Designing a minibinder for a nuclear transport factor 2 family protein from Rhodanobacteraceae

Target sequence: MMALTVATWHEIVRTRDARRLVDLLAEDVVFHSPVVHTPQRGKAITTQYLAAALHVLGNDTFRYLREICGDRDAVLEFQLELDGIEVNGVDMMRWDGEGRITEFKVMLRPLKAVNLVHAKMGEMLQASRHVAGTPEAEAAYRSTASDGKGQPA

Starting binder sequence: SSFEDDLEFIEYILKLAVKEGNVQAIFNLFAMFLYFIKKYEEDDDDDDDDDEETEKVKKRLIKKMKKLYKKYKGQLGPDSGFPAEEFEKLIQ

Predicted structure:
Amino acid sequence: MMALTVATWHEIVRTRDARRLVDLLAEDVVFHSPVVHTPQRGKAITTQYLAAALHVLGNDTFRYLREICGDRDAVLEFQLELDGIEVNGVDMMRWDGEGRITEFKVMLRPLKAVNLVHAKMGEMLQASRHVAGTPEAEAAYRSTASDGKGQPA
Amino acid sequence: SSFEDDLEFIEYILKLAVKEGNVQAIFNLFAMFLYFIKKYEEDDDDDDDDDEETEKVKKRLIKKMKKLYKKYKGQLGPDSGFPAEEFEKLIQ
């Protein structure tokens, strides 16, 4: 039996009505992006990231594949094509006794898809500060960014 | 319209971000607003006659954002990545 929380999430994805996320998310919800190490805390910022993701990932090729639901958590595998690149990932969520999401975590593969989605999310949210927010993340990112693609860096 | 829907979403979440005191969320919404303005200006398909209602929402939102930007712009870090110059043009 699919929990009401998961059913509501599917309706939101289908209709792309991100405003409904405000009622589905707990006040203290935590969002884990597939790129940035530091979790985001709070309903407003989590809604923004999920709304941006609905916008970036929402196209006619998007479909859920495998769905695994427990009493208060779910893992929803998805797949889509974006700019000719195959994107495969999982939406992982947990909810409280009232059915409100307290944790939402996104993981993506392969690396090319991670980079593409990261770029498109950044264009929309200008969240580069969060990506470069730790010395460790900055050093790793700088190392890959200096690959000499010939772009004016 | 899609443009009006995007603007109404921004307005709705901006109210929540202000209530929560989340300055990062406020700046994310400023960036999102700029993104949608550019998107709909570049998409000159004219399938969406910018109606009176959409312009009212846009103007109301700019007024709110100008006030919030003035209040919080001093909290931007040097490496924020926020497109301040372009955004300031938009709200003025």

All structures and effects described here are computed, not measured, with each design judged at its predicted interface.

1. What do E8R and A25D do to the starting binder? Prediction: They are expected to reduce affinity sharply, and no reliable complex emerges. Binder E8 originally forms a salt bridge with target R19, which an arginine would tend to repel. Binder A25 rests against target I45, its backbone hydrogen-bonded to target Q48, where aspartate may be hard to bury. Either could be responsible, and the start remains the incumbent.

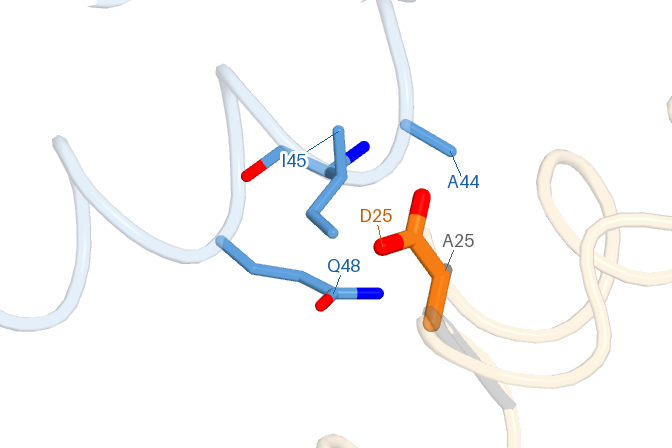
A25D overlaid on the earlier pose near target A44, I45 and Q48, with the old side chain gray, the new orange and target residues blue. Here and below, any dashes link polar atoms that lie close in one sampled model; only those that persist from model to model count as bonds in the text.

2. How does the combination A17H, Q24R, A25E and L29T fare? Prediction: It is far inferior by the score, with no dependable binding pose. In the incumbent, binder A17 grazes target A44, Q24 and A25 meet target I45, and L29 meets target Q48. Larger or more polar groups may disrupt this close fit, though no substitution is isolated.

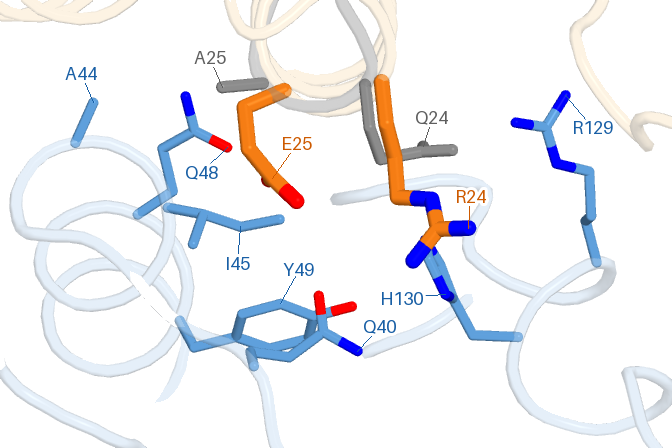
Q24R and A25E overlaid on the earlier pose near target I45, Q48 and R129.

3. What follows from pairing F9Y with A25E? Prediction: A large loss of affinity is expected, and the binder's placement is again uncertain. Binder F9 lies against target A18, R19, T47 and A51, where an added hydroxyl might fit poorly. All three designs so far put an acid at binder position 25, making it a suspect, although it never changes alone.

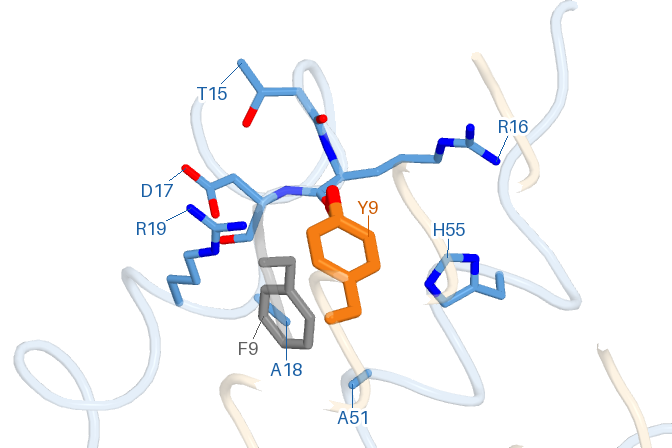
F9Y near target A18, R19 and A51.

4. What happens with I13H, L16I, L29A and Y35P? Prediction: The design is greatly inferior by the score and yields no trustworthy pose. Binder I13 normally contacts target A44 and T47, L16 covers target V22, K43 and A44, L29 meets target Q48, and Y35 meets target E123 and M124. Proline plausibly breaks the binder's second helix, but the other substitutions may contribute.

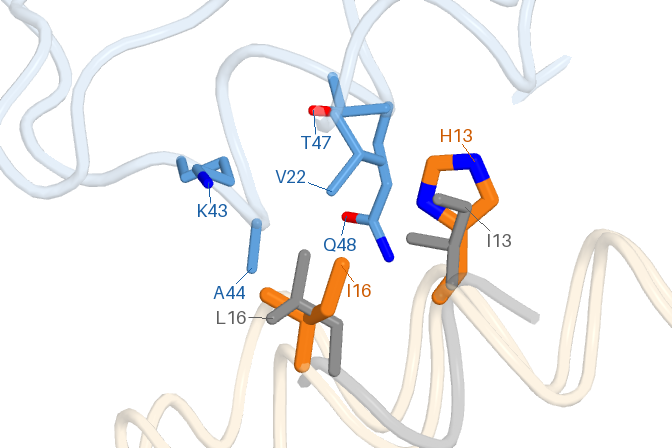
I13H and L16I near target V22, K43, A44 and T47.

5. What is the effect of Y12L with K39E? Prediction: The pair is expected to enhance affinity and becomes the incumbent. In the binder's first helix, L12 keeps tyrosine's contacts with target R19 and V22. In the second, E39 hydrogen-bonds to target H55, which lysine only brushed, and binder Y35 also reaches that histidine. The new bond is a plausible cause, though the substitutions are not separated.

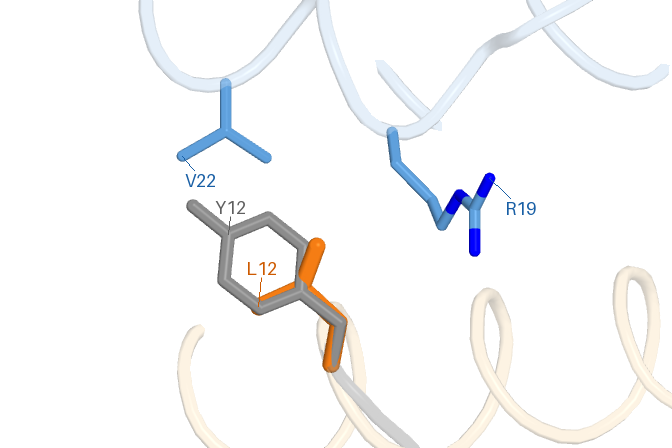
Y12L beside target R19 and V22, with the old binder overlaid on the new pose.

6. How does F9L alone compare? Prediction: It is superior by the score and is carried forward. Leucine keeps target A18 and R19 but gives up T47 and A51. Binder D5 gains contact with target R19, binder M32 reaches target A52, and binder L16 replaces L12 against target V22. The smaller side chain may let the helices settle more comfortably.

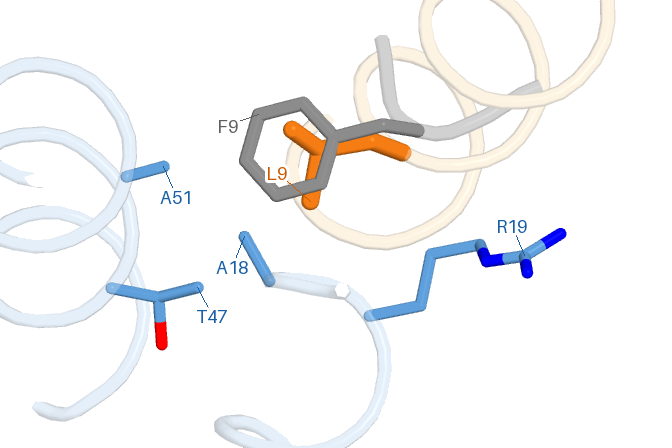
F9L beside target A18, R19, T47 and A51.

7. What do I13V, L29A, Y35F and K38Q do together? Prediction: Affinity is expected to rise, and all four enter the incumbent. Binder V13 retains target T47 and Q48 but releases A44, while F35 holds target H55, E123 and M124 without tyrosine's hydroxyl. Binder position 29 still only skims target Q48, and 38 makes no lasting contact. Binder M32 loses target A52 and M124, including a backbone hydrogen bond, so the contacts do not explain the gain.

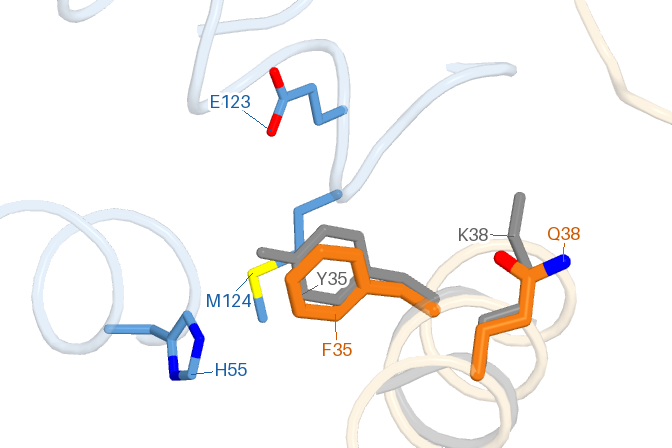
Y35F and K38Q, with target H55, E123 and M124.

8. What comes of G21N and G77D? Prediction: Expected affinity is essentially unchanged, so the incumbent stays. Both positions lie in binder loops and make no persistent target contact before or after. Elsewhere, binder A31 gains target Q126 while binder Q24 loses target S128.

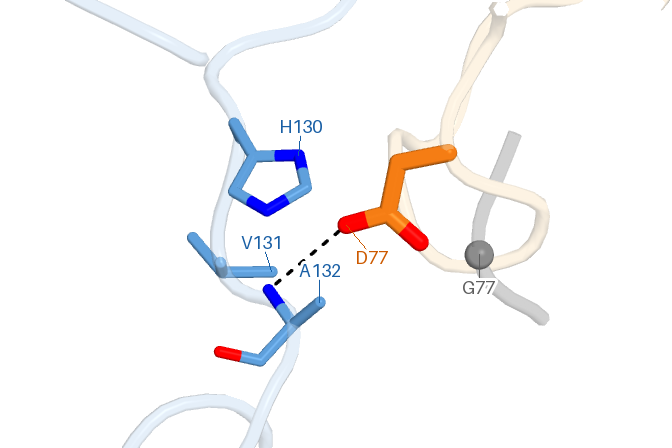
G77D near target H130, V131 and A132.

9. How do I37V and E42A affect the design? Prediction: It is comparable by the score and is not adopted. Both residues belong to the binder's second helix, but neither engages the target in either form, which probably explains the tolerance. Binder F82 loses contact with target A127 at no evident cost.

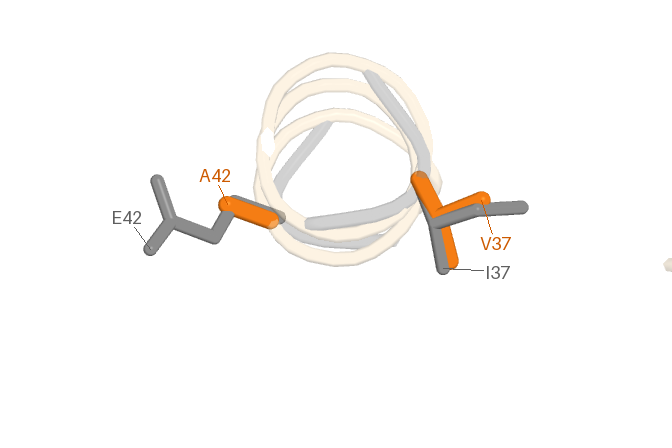
I37V and E42A, with no target residue close enough to draw.

10. What results from V13Y with E20T? Prediction: The pair is expected to reduce affinity greatly. Binder Y13 adds contacts with target V22 and A51 and a hydrogen bond to target A18's backbone. However, binder T20 loses glutamate's hydrogen bonds to the backbone of target K43 and A44, while binder D5 and L16 lose contacts with target R19 and V22, respectively. Crowding by tyrosine, the missing bonds, or both could outweigh the additions.

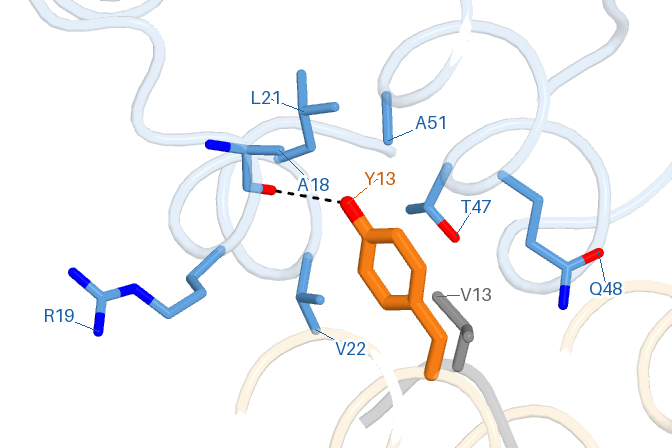
V13Y among target A18, V22, T47, Q48 and A51.

11. What does G77D do by itself? Prediction: It is level with the incumbent by the score and is not kept. As in design 8, this binder loop position has no stable partner. Binder Q24 and F82 lose contacts with target S128 and A127, respectively, suggesting that these contacts matter little.

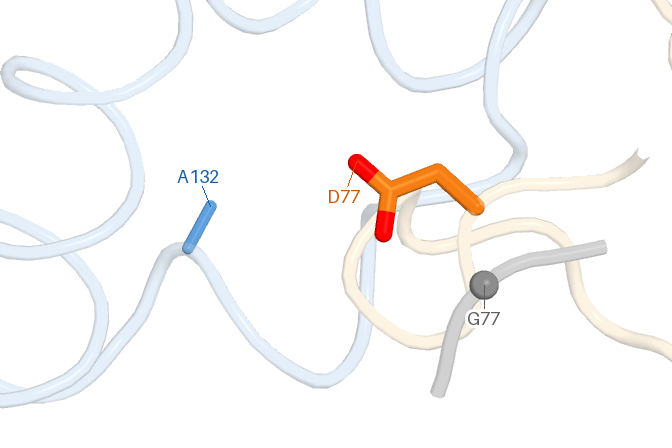
G77D near target A132.

12. How does the binder respond to E8L and L9M? Prediction: No appreciable change in affinity is expected, and the incumbent stands. Binder L8 trades the salt bridge with target R19 for nonpolar contact, while M9 keeps target A18 and R19 and extends to A51. That salt bridge thus seems dispensable, at least alongside methionine.

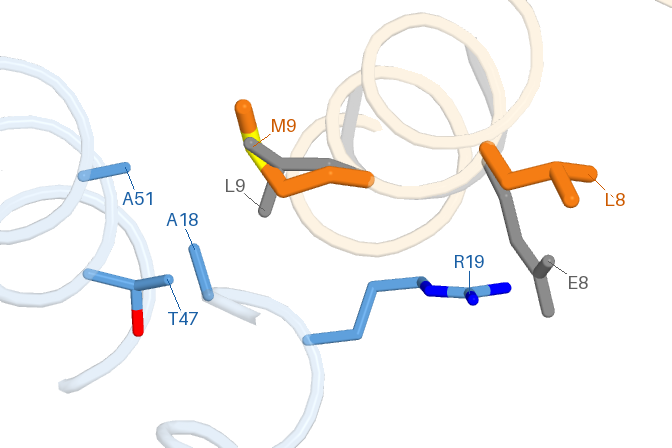
E8L and L9M near target A18, R19 and A51.

13. What is the outcome of L12I, N28Y, A31F and F35R? Prediction: By the score, this design is markedly inferior. Binder I12 still meets target R19. Binder Y28 swaps a hydrogen bond with target Q48 for one with S128, and F31 moves from target L125 to M124, Q126 and A127. Binder R35 leaves target H55 and only grazes E123 and M124, and binder E39 loses its bond to H55. Disruption of this patch may outweigh the new aromatic contacts.

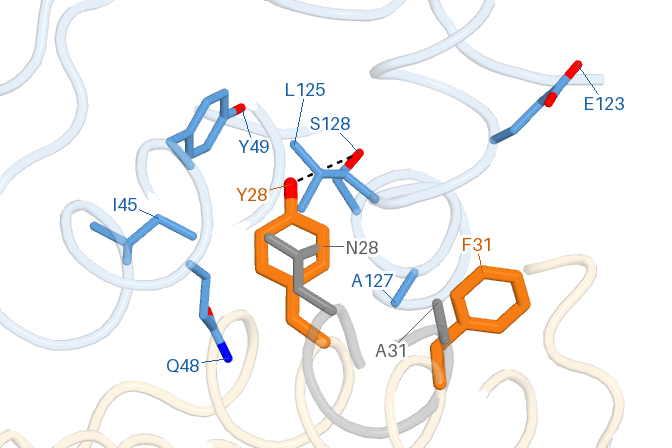
N28Y and A31F near target Q48, L125, A127 and S128.

14. What do A29G and M32I change? Prediction: Expected affinity is about the same, and neither is retained. The pose shifts, yet binder I32 keeps methionine's contacts with target Q48 and L125, and G29, like alanine, scarcely reaches Q48. Another hydrophobic side chain apparently serves at position 32.

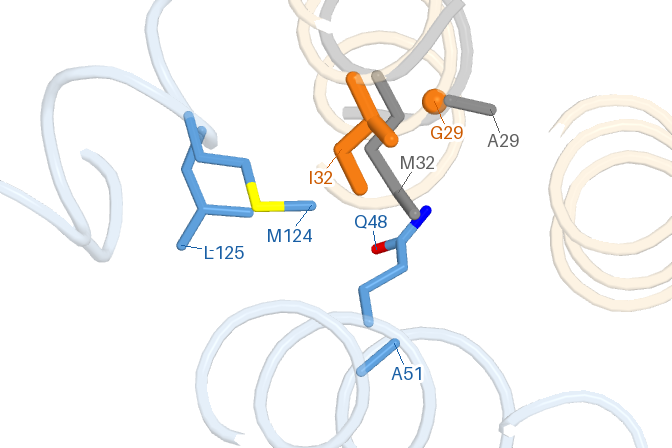
A29G and M32I near target Q48, M124 and L125.

15. How do L12F, L16F, E20R and E39Q perform? Prediction: A steep reduction in affinity is expected. Binder F12 adds target V22, and F16 keeps leucine's partners. Binder R20 forms a salt bridge with target E27, but sits near the like-charged target K43 and loses the backbone hydrogen bonds. Binder Q39 releases target H55, and binder D5 and L9 lose target R19. Lost hydrogen bonds and bulkier rings are both plausible causes.

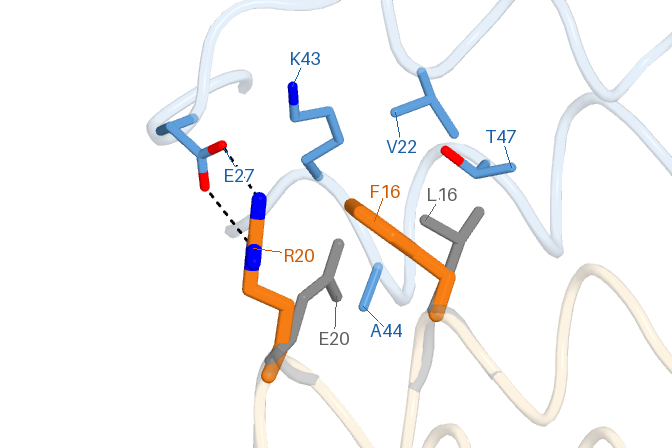
L16F and E20R near target V22, E27, K43 and A44, with the old binder overlaid on the new pose.

The best is design 7, carrying F9L, Y12L, I13V, L29A, Y35F, K38Q and K39E. It is far superior to the start by the score, and its interface is confidently predicted.

Final binder sequence: SSFEDDLELIELVLKLAVKEGNVQAIFNAFAMFLFFIQEYEEDDDDDDDDDEETEKVKKRLIKKMKKLYKKYKGQLGPDSGFPAEEFEKLIQ

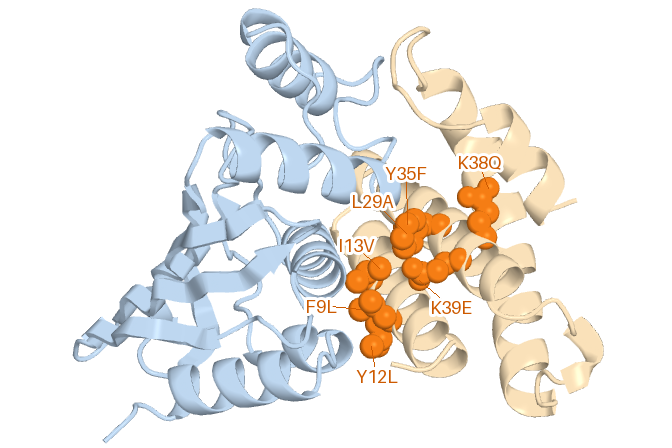
The final complex, with the target pale blue, the binder pale orange and side chains differing from the start as orange spheres.

On the binder's first helix, the predictions favor modest aliphatic side chains: L9 and L12 at target R19, V13 at target T47 and Q48, and L16 at target V22, K43 and A44. Binder D5 and E8 pair with target R19, although E8 appears replaceable. Glutamate at binder position 20 bonds to the backbone of target K43 and A44, and seems worth keeping despite the nearby target E27.

On the second helix, they favor small A25 against target I45, N28 hydrogen-bonded to target Q48, and a hydrophobic residue at 32 against target L125. Binder F35 covers target H55, E123 and M124, with E39 hydrogen-bonding to H55.

The predictions argue against acids at binder position 25, proline or arginine at 35, bulky rings at 13, and replacing E20, though each warning rests on combined substitutions. Extra contacts alone do not ensure better predicted affinity.